Interviewer: What is the target?

Designer: A protein from a hydrothermal vent metagenome, containing the N-terminal domain of the ATP synthase F1 delta/epsilon subunit. The site is a run of strands and loops with exposed backbone and hydrophobic side chains.

Interviewer: The target sequence is: MADAIKFEVVTPTGIILSVDVEDVYAPGQLGEFGVLEGHTDLICNLISGVVRYKTGGAVKNIAVGGGYAEVAPGKVNLLVDTAFMGEDINASEVDAELAAAEKAIDGVSEDDPDYAANKAIADFAKIKLAAAGGGKVQ

The starting design, a 77-residue minibinder, is: GDVVVILKYKKKYKLTKNVKAWIEREKIDGEWYWVGYIETKKGARLENKSKSKEYVKEFLLMVLEQKFGKDKVRIEE

Predicted starting complex, target first:
Amino acid sequence: MADAIKFEVVTPTGIILSVDVEDVYAPGQLGEFGVLEGHTDLICNLISGVVRYKTGGAVKNIAVGGGYAEVAPGKVNLLVDTAFMGEDINASEVDAELAAAEKAIDGVSEDDPDYAANKAIADFAKIKLAAAGGGKVQ
Amino acid sequence: GDVVVILKYKKKYKLTKNVKAWIEREKIDGEWYWVGYIETKKGARLENKSKSKEYVKEFLLMVLEQKFGKDKVRIEE
């Protein structure tokens, strides 16, 4: 069993996930980065995106908001604004959320306050869909 | 001793103390990326993927500077 990294995801509401993993890939400010052996220290910023990890031979996904990653010997902590386990995401509900948000910005000025709010909803809905079904998220 | 990291497009590495770091151009899922790698003798393995070569260089610097100190790391191309 090559699951030698303790991986935790934490939000303001508490610990969302605590599991032993083989590797973790997270959406860093400077691009996606992977921790394959965690015997070093690193702190870096995360942007919203899909986190991918491998545990028990299976690859799993999490949709995350922004935050930061703390890598320590044998451990990876993600401290993020929000997190949704890919397996818990209701894809049809998120499809509806995305469609509504995209409609709300269609033909709307970027100067309109509602543009930014709905654009953010649409962008994160795409991330949730990618985490649920395998992704187009970069 | 200073830590010196040599970043090459080809797979030529210079070991400075116990650290290897390099950048490659790789095709992943039909798209070209720059991919940076860090391996240490003590078992750290990190990688970073970006469309921007400069982001990858910046990631490698960030990791190495946090590990060894800002004044201990240089990139020579």

How do they meet?

Designer: The binder's fifth strand pairs with the target backbone around Glu32 to Leu36, while its helix covers target Leu30, Phe33 and Leu42 to Cys44. All structures and binding effects here are computed, not measured, and may be mistaken.

Interviewer: The first round makes the binder mutations Tyr55Phe and Met62Glu. What happens?

Designer: They are predicted to destabilize the complex. Tyr55 rests on target Leu30 and Met62 on target Cys44, but the variant has no reliable placement. A charge against that nonpolar patch may be costly, though the lost hydroxyl could also matter.

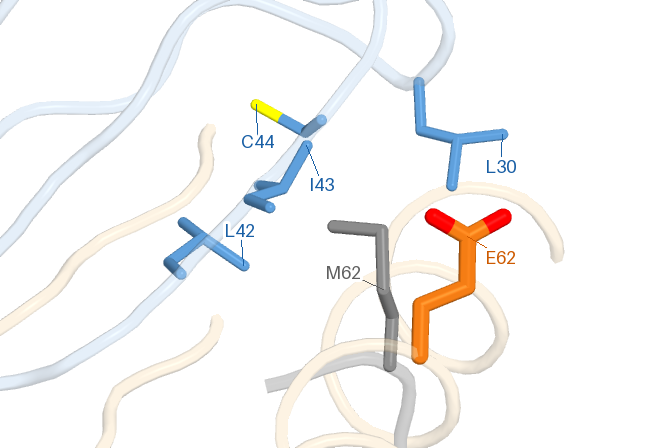
Met62Glu near target Leu30, Leu42, Ile43 and Cys44, with the old side chain gray, the new one orange and target residues blue. Here and below, any dashes link polar atoms that lie close in one sampled model; only those that persist from model to model count as bonds in the text.

Interviewer: What about Glu47Arg, Phe59Val and Lys67Arg?

Designer: The prediction is strong destabilization. In the parent sequence, Glu47 hydrogen-bonds to target Tyr25, and Phe59 covers target Leu30 and Phe33. The new binding mode is uncertain, but valine would probably leave that hydrophobic surface underfilled.

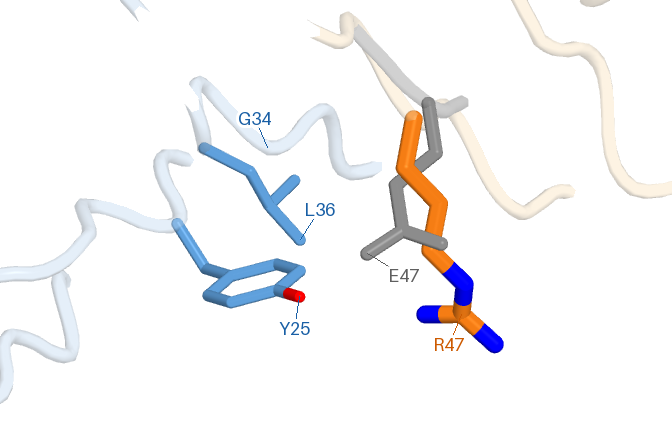
Glu47Arg, overlaid on the earlier pose, with target Tyr25, Gly34 and Leu36.

Interviewer: And Gly43His, Asn48Phe, Lys49Arg and Phe59Val?

Designer: These are predicted to destabilize the complex greatly, with no dependable pose. Phenylalanine cannot make Asn48's side-chain hydrogen bonds to the target backbone at Leu30 to Glu32, and position 59 shrinks again. I can't separate those effects.

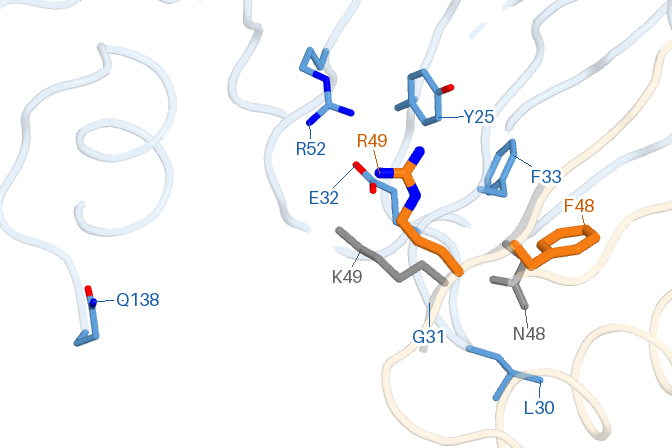
Lys49Arg and Asn48Phe with target Leu30, Gly31, Glu32 and Phe33.

Interviewer: Next come Gly43Lys, Glu47Met, Lys49Ser and Tyr55Trp.

Designer: A large destabilization is predicted. Lys49 forms a salt bridge with target Glu32, which serine cannot do, and methionine gives up Glu47's polar group. With the docking unresolved, these are only candidate causes.

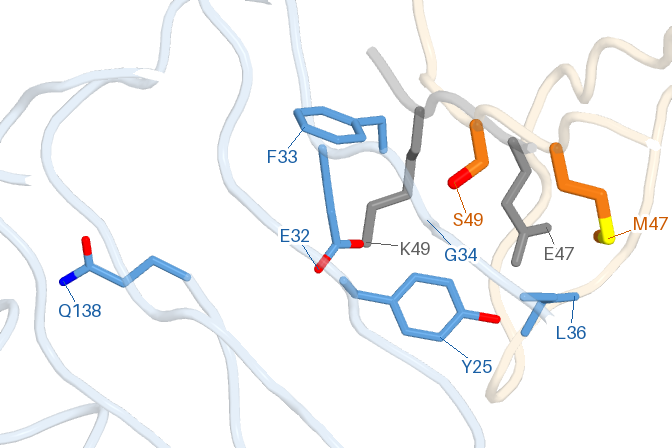
Glu47Met and Lys49Ser with target Tyr25, Glu32, Gly34 and Leu36.

Interviewer: How do Ala44His, Lys49Asn, Tyr55Met and Gln66Val fare?

Designer: They are expected to destabilize the complex sharply, leaving its geometry unclear. The charge facing target Glu32 goes again, and valine cannot reproduce Gln66's hydrogen bond to the backbone of target Ile43. Histidine may also crowd Ala44's spot against target His39 and Thr40.

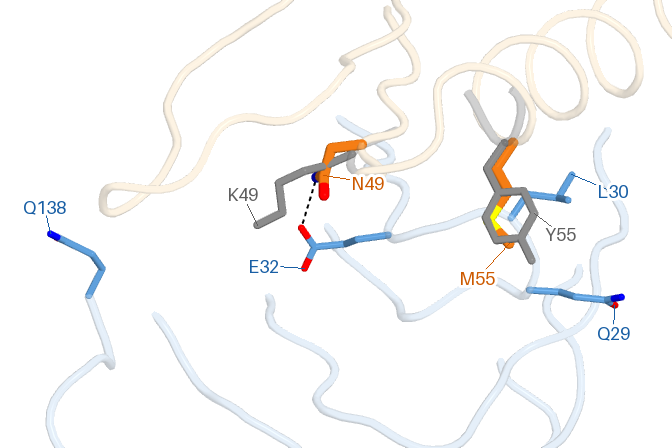
Lys49Asn and Tyr55Met with target Gln29, Leu30 and Glu32.

Interviewer: What follows from Thr40Lys, Val63Ala and Lys67Gln?

Designer: This set is predicted to stabilize the complex, and becomes the parent sequence. Lys40 reaches from the binder's fourth strand to hydrogen-bond with the backbone of target His39. Ala63 largely withdraws from target Leu42, while binder Leu46 now leans on it, so the smaller residue may allow repacking. Gln67 makes no lasting contact, and Ala44 leaves target Thr40. No single mutation can take the credit.

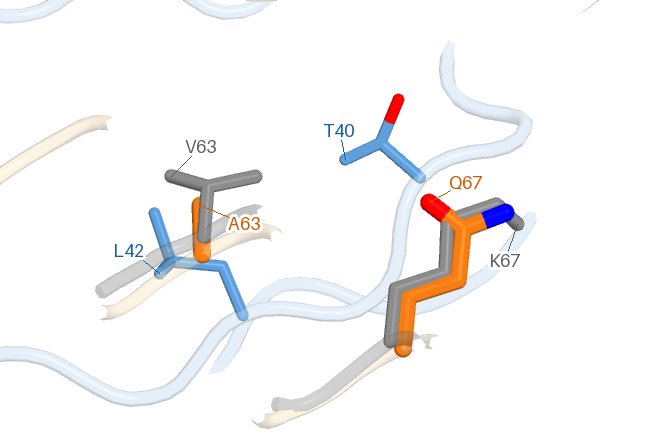
Val63Ala and Lys67Gln with target Thr40 and Leu42.

Interviewer: Then Gly36Ile and Lys42Ser?

Designer: Together they are predicted to destabilize the complex severely, and no clear pose emerges. Binder Gly36 has no steady target contact and Lys42 only grazes target Glu37, so contacts explain little. Isoleucine in the fourth strand might disturb the binder's own fold.

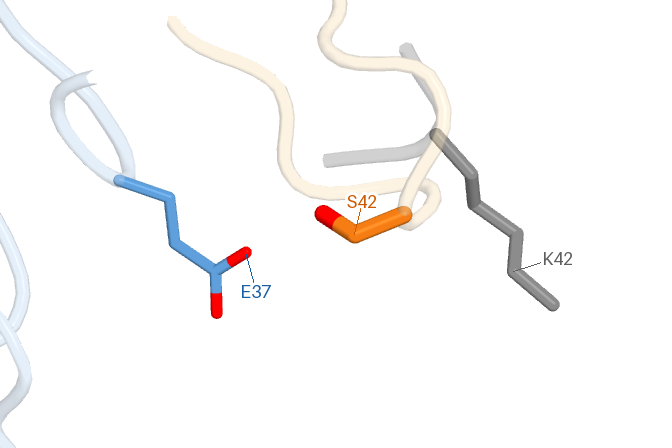
Lys42Ser, superimposed on the earlier pose, near target Glu37.

Interviewer: What do Ala44Tyr, Glu58Asp and Gln66Arg do?

Designer: They strongly destabilize the predicted complex, whose arrangement becomes uncertain. Tyrosine puts a large ring where alanine meets target His39. Aspartate shortens the reach toward target Leu30, and arginine may not preserve Gln66's fit against target Leu42 and Ile43.

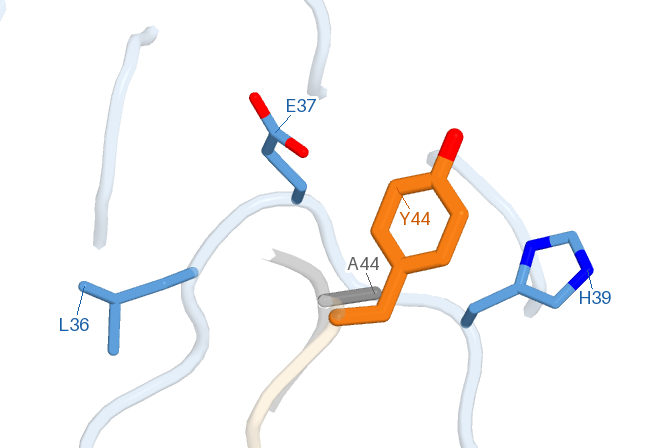
Ala44Tyr with target Leu36, Glu37 and His39.

Interviewer: Now Ala44Gly, Asn48Val, Ser50Asn and Tyr55Pro.

Designer: The combination is predicted to stabilize the complex and is carried forward. Val48 trades asparagine's hydrogen bonds for packing against target Gly31 and Phe33, while Asn50 picks up a hydrogen bond to the backbone of target Leu30. Pro55 still contacts Leu30, and Gly44 only brushes the target. My inference is that positions 48 and 50 now share the work, with strand-friendly valine supplying hydrophobic contact and asparagine satisfying the backbone.

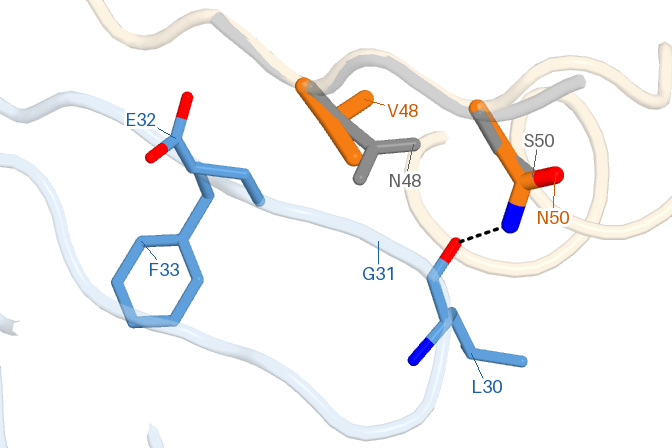
Asn48Val and Ser50Asn with target Leu30, Gly31, Glu32 and Phe33.

Interviewer: What about Leu15Val and Ala21Val?

Designer: Stabilization of the complex is predicted, giving a new parent sequence. Neither position touches the target consistently, before or after, so contacts don't explain it. Both lie in strands, where valine may support the binder's sheet.

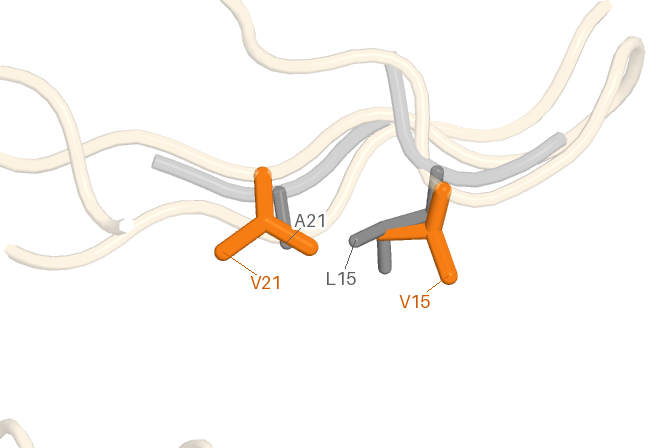
Leu15Val and Ala21Val, with no target residue close enough to draw.

Interviewer: And Lys40Ala, Arg45Glu and Glu58Lys?

Designer: Predicted stability is about unchanged, so the parent sequence stays. Glu45 keeps the backbone hydrogen bond to target Leu36, and Lys58 still lies against target Leu30. Neither contact needs a particular charge, which may explain why both reversals are tolerated. Binder Lys40 by now only skims target His39 and Thr40, as does alanine.

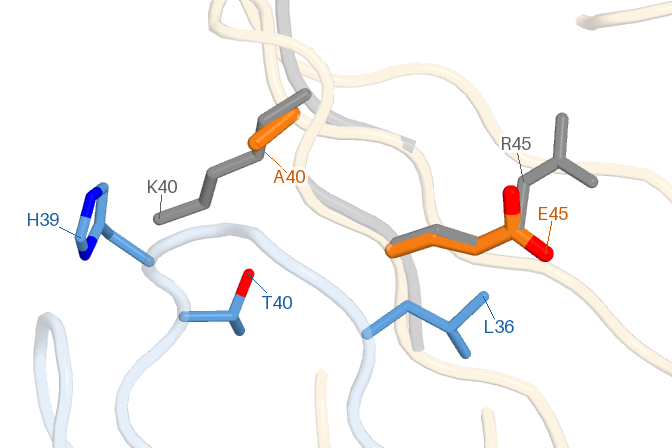
Arg45Glu and Lys40Ala with target Leu36, His39 and Thr40.

Interviewer: What happens with Lys27Phe and Lys42Ser?

Designer: They are predicted to leave stability much the same, and are not kept. Binder position 27 stays off the interface, and position 42 loses only a glancing contact with target His39. That points toward Gly36Ile in the earlier pairing, although the parent sequence has since changed.

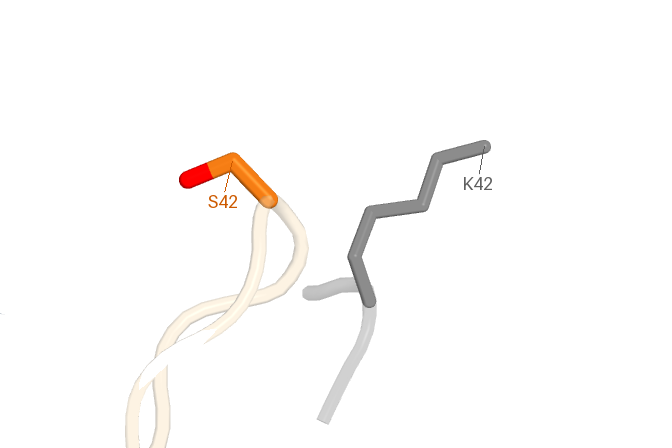
Lys42Ser, with the old binder overlaid on the new pose and no target residue near enough to show.

Interviewer: How about Glu47Leu and Glu58Gln?

Designer: No appreciable change is predicted, and the parent sequence stands. Leu47 loses the hydrogen bond to target Tyr25 but keeps the packing on Tyr25, Gly34 and Leu36, and the backbone pairing with Gly34. Gln58 stays on target Leu30, while Val48 slips off target Phe33. Covering the surface at position 47 seems to matter more than the side-chain hydrogen bond.

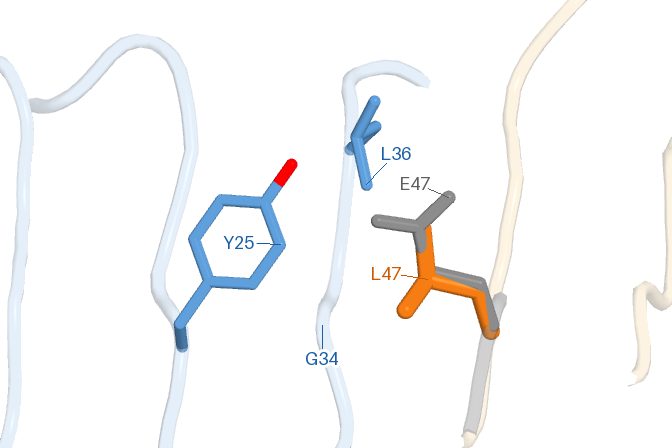
Glu47Leu with target Tyr25, Gly34 and Leu36.

Interviewer: And Lys10Gly with Lys42Ser?

Designer: The pair is predicted to be roughly neutral and is not adopted. Both sit in binder loops, and neither new residue holds a target contact. Binder Gly43 gains a backbone hydrogen bond with target His39, without evident benefit.

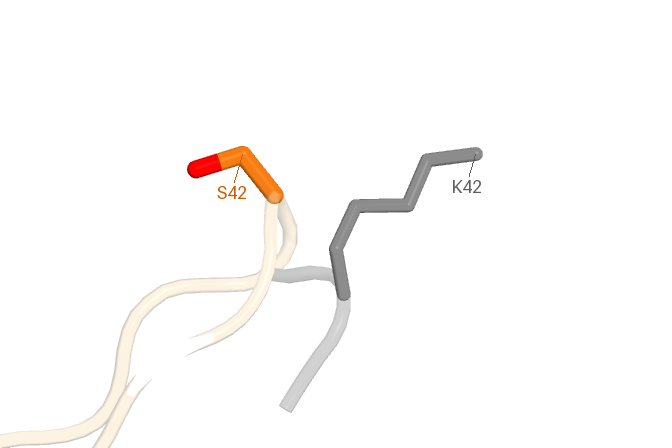
Lys42Ser, with no target residue within drawing range.

Interviewer: Next are Gly44Thr, Leu46Phe, Glu47Ile and Pro55Met.

Designer: They are predicted to destabilize the complex substantially. Some contacts grow: Thr44 hydrogen-bonds to the backbone of target Glu37, and Phe46 reaches target Val35, Thr40 and Val71 as well as Leu42. But Ile47 loses target Tyr25 altogether, Met55 scarcely meets target Leu30, and Val48 leaves target Phe33. Extra bulk at one end of the strand may loosen the other.

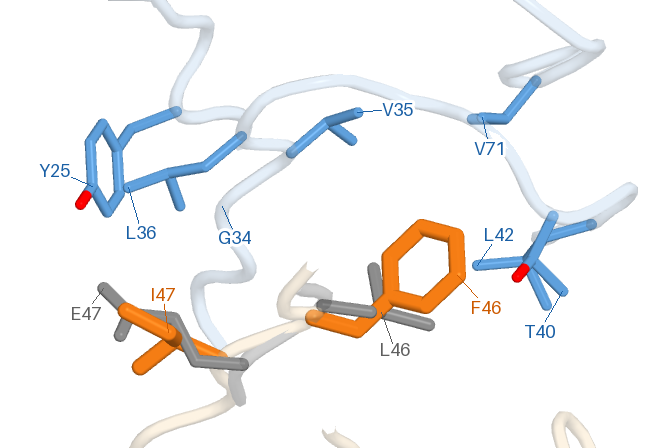
Glu47Ile and Leu46Phe with target Tyr25, Val35, Leu36, Thr40, Leu42 and Val71.

Interviewer: What of Val48His and Glu58Tyr?

Designer: Marked destabilization is predicted, with no trustworthy pose. Val48 fits against target Gly31 and Phe33, where a larger, polar ring may not. Tyrosine could also crowd target Leu30, although lysine and glutamine are tolerated at position 58.

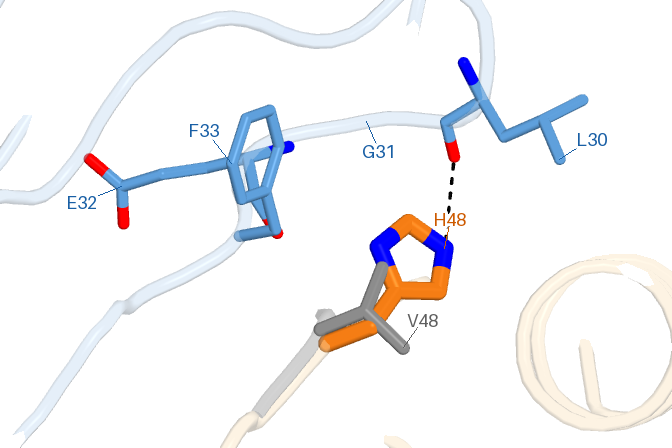
Val48His with target Leu30, Gly31, Glu32 and Phe33.

Interviewer: Then Gly43Arg, Arg45Gln, Val48Leu and Phe59Tyr?

Designer: These are predicted to destabilize the complex heavily. Arg43 adds backbone hydrogen bonds with target Gly38 and His39, and Gln45 keeps its pairing with target Leu36. Tyr59 hydrogen-bonds to the backbone of target Gly31 and reaches Cys44, but leaves Leu42. Leu48 makes only faint contact, while Pro55 loses target Leu30. The new hydrogen bonds apparently don't repay the disturbed packing.

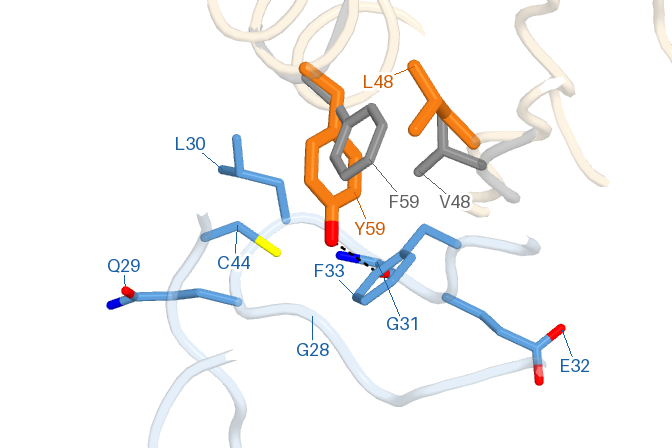
Phe59Tyr and Val48Leu with target Leu30, Gly31, Phe33 and Cys44.

Interviewer: And Lys40Arg, Pro55Ser, Phe59Val and Ala63Gly?

Designer: The complex is predicted to be far less stable, with no settled placement. Phe59 spans target Leu30, Phe33 and Leu42, which valine is probably too short to do. Serine offers Leu30 less nonpolar surface than proline, and glycine may weaken the binder's helix.

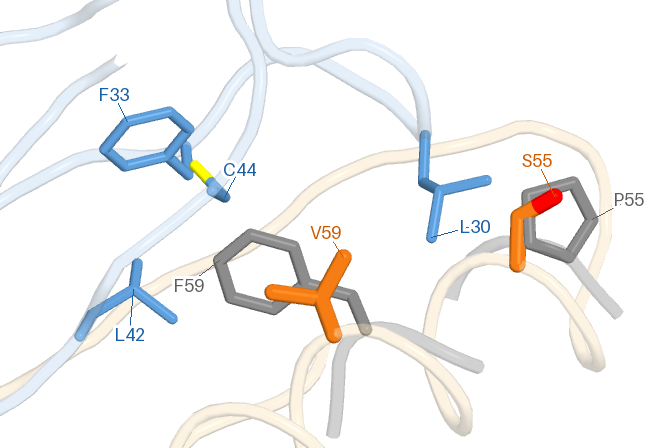
Phe59Val and Pro55Ser with target Leu30, Phe33, Leu42 and Cys44.

Interviewer: Which design is best overall?

Designer: The one carrying Leu15Val, Ala21Val, Thr40Lys, Ala44Gly, Asn48Val, Ser50Asn, Tyr55Pro, Val63Ala and Lys67Gln. It is predicted to form a far more stable complex than the start, with a confidently modelled interface.

Its sequence is: GDVVVILKYKKKYKVTKNVKVWIEREKIDGEWYWVGYIEKKKGGRLEVKNKSKEPVKEFLLMALEQQFGKDKVRIEE

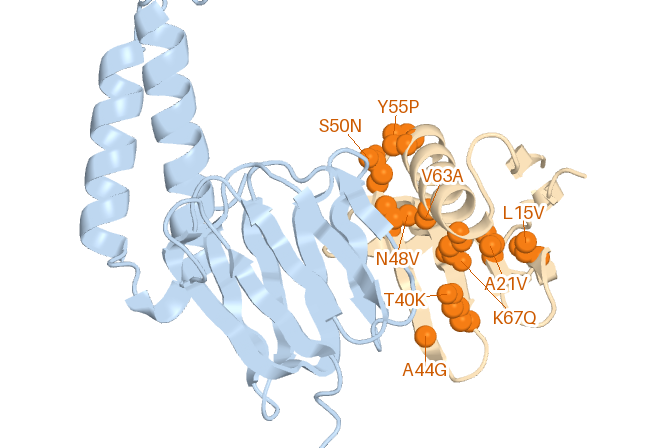
The whole final complex, with the target pale blue, the binder pale orange and side chains that differ from the start as orange spheres.

Interviewer: So what does this target want from a binder?

Designer: The predictions favor a strand whose positions 45, 47 and 49 pair with the backbone of target Leu36, Gly34 and Glu32. Along it, they favor leucine at 46 against target Leu42, glutamate or leucine at 47 covering Tyr25, compact valine at 48 against Gly31 and Phe33, lysine at 49 for Glu32, and asparagine at 50 for the Leu30 backbone.

On the helix, they favor Pro55 against target Leu30, Phe59 across the hydrophobic patch, Met62 on Cys44, a small Ala63, and Gln66 bonding to the Ile43 backbone. Charge at binder positions 45 and 58 looks flexible.

They disfavor bulk at binder positions 36, 43, 44 and 48, shrinking Phe59, charging position 62, and replacing Lys49 or Gln66. Those warnings are inferences from grouped mutations. Added contacts are also no guarantee of better predicted binding when the packing around target Leu30 and Phe33 suffers.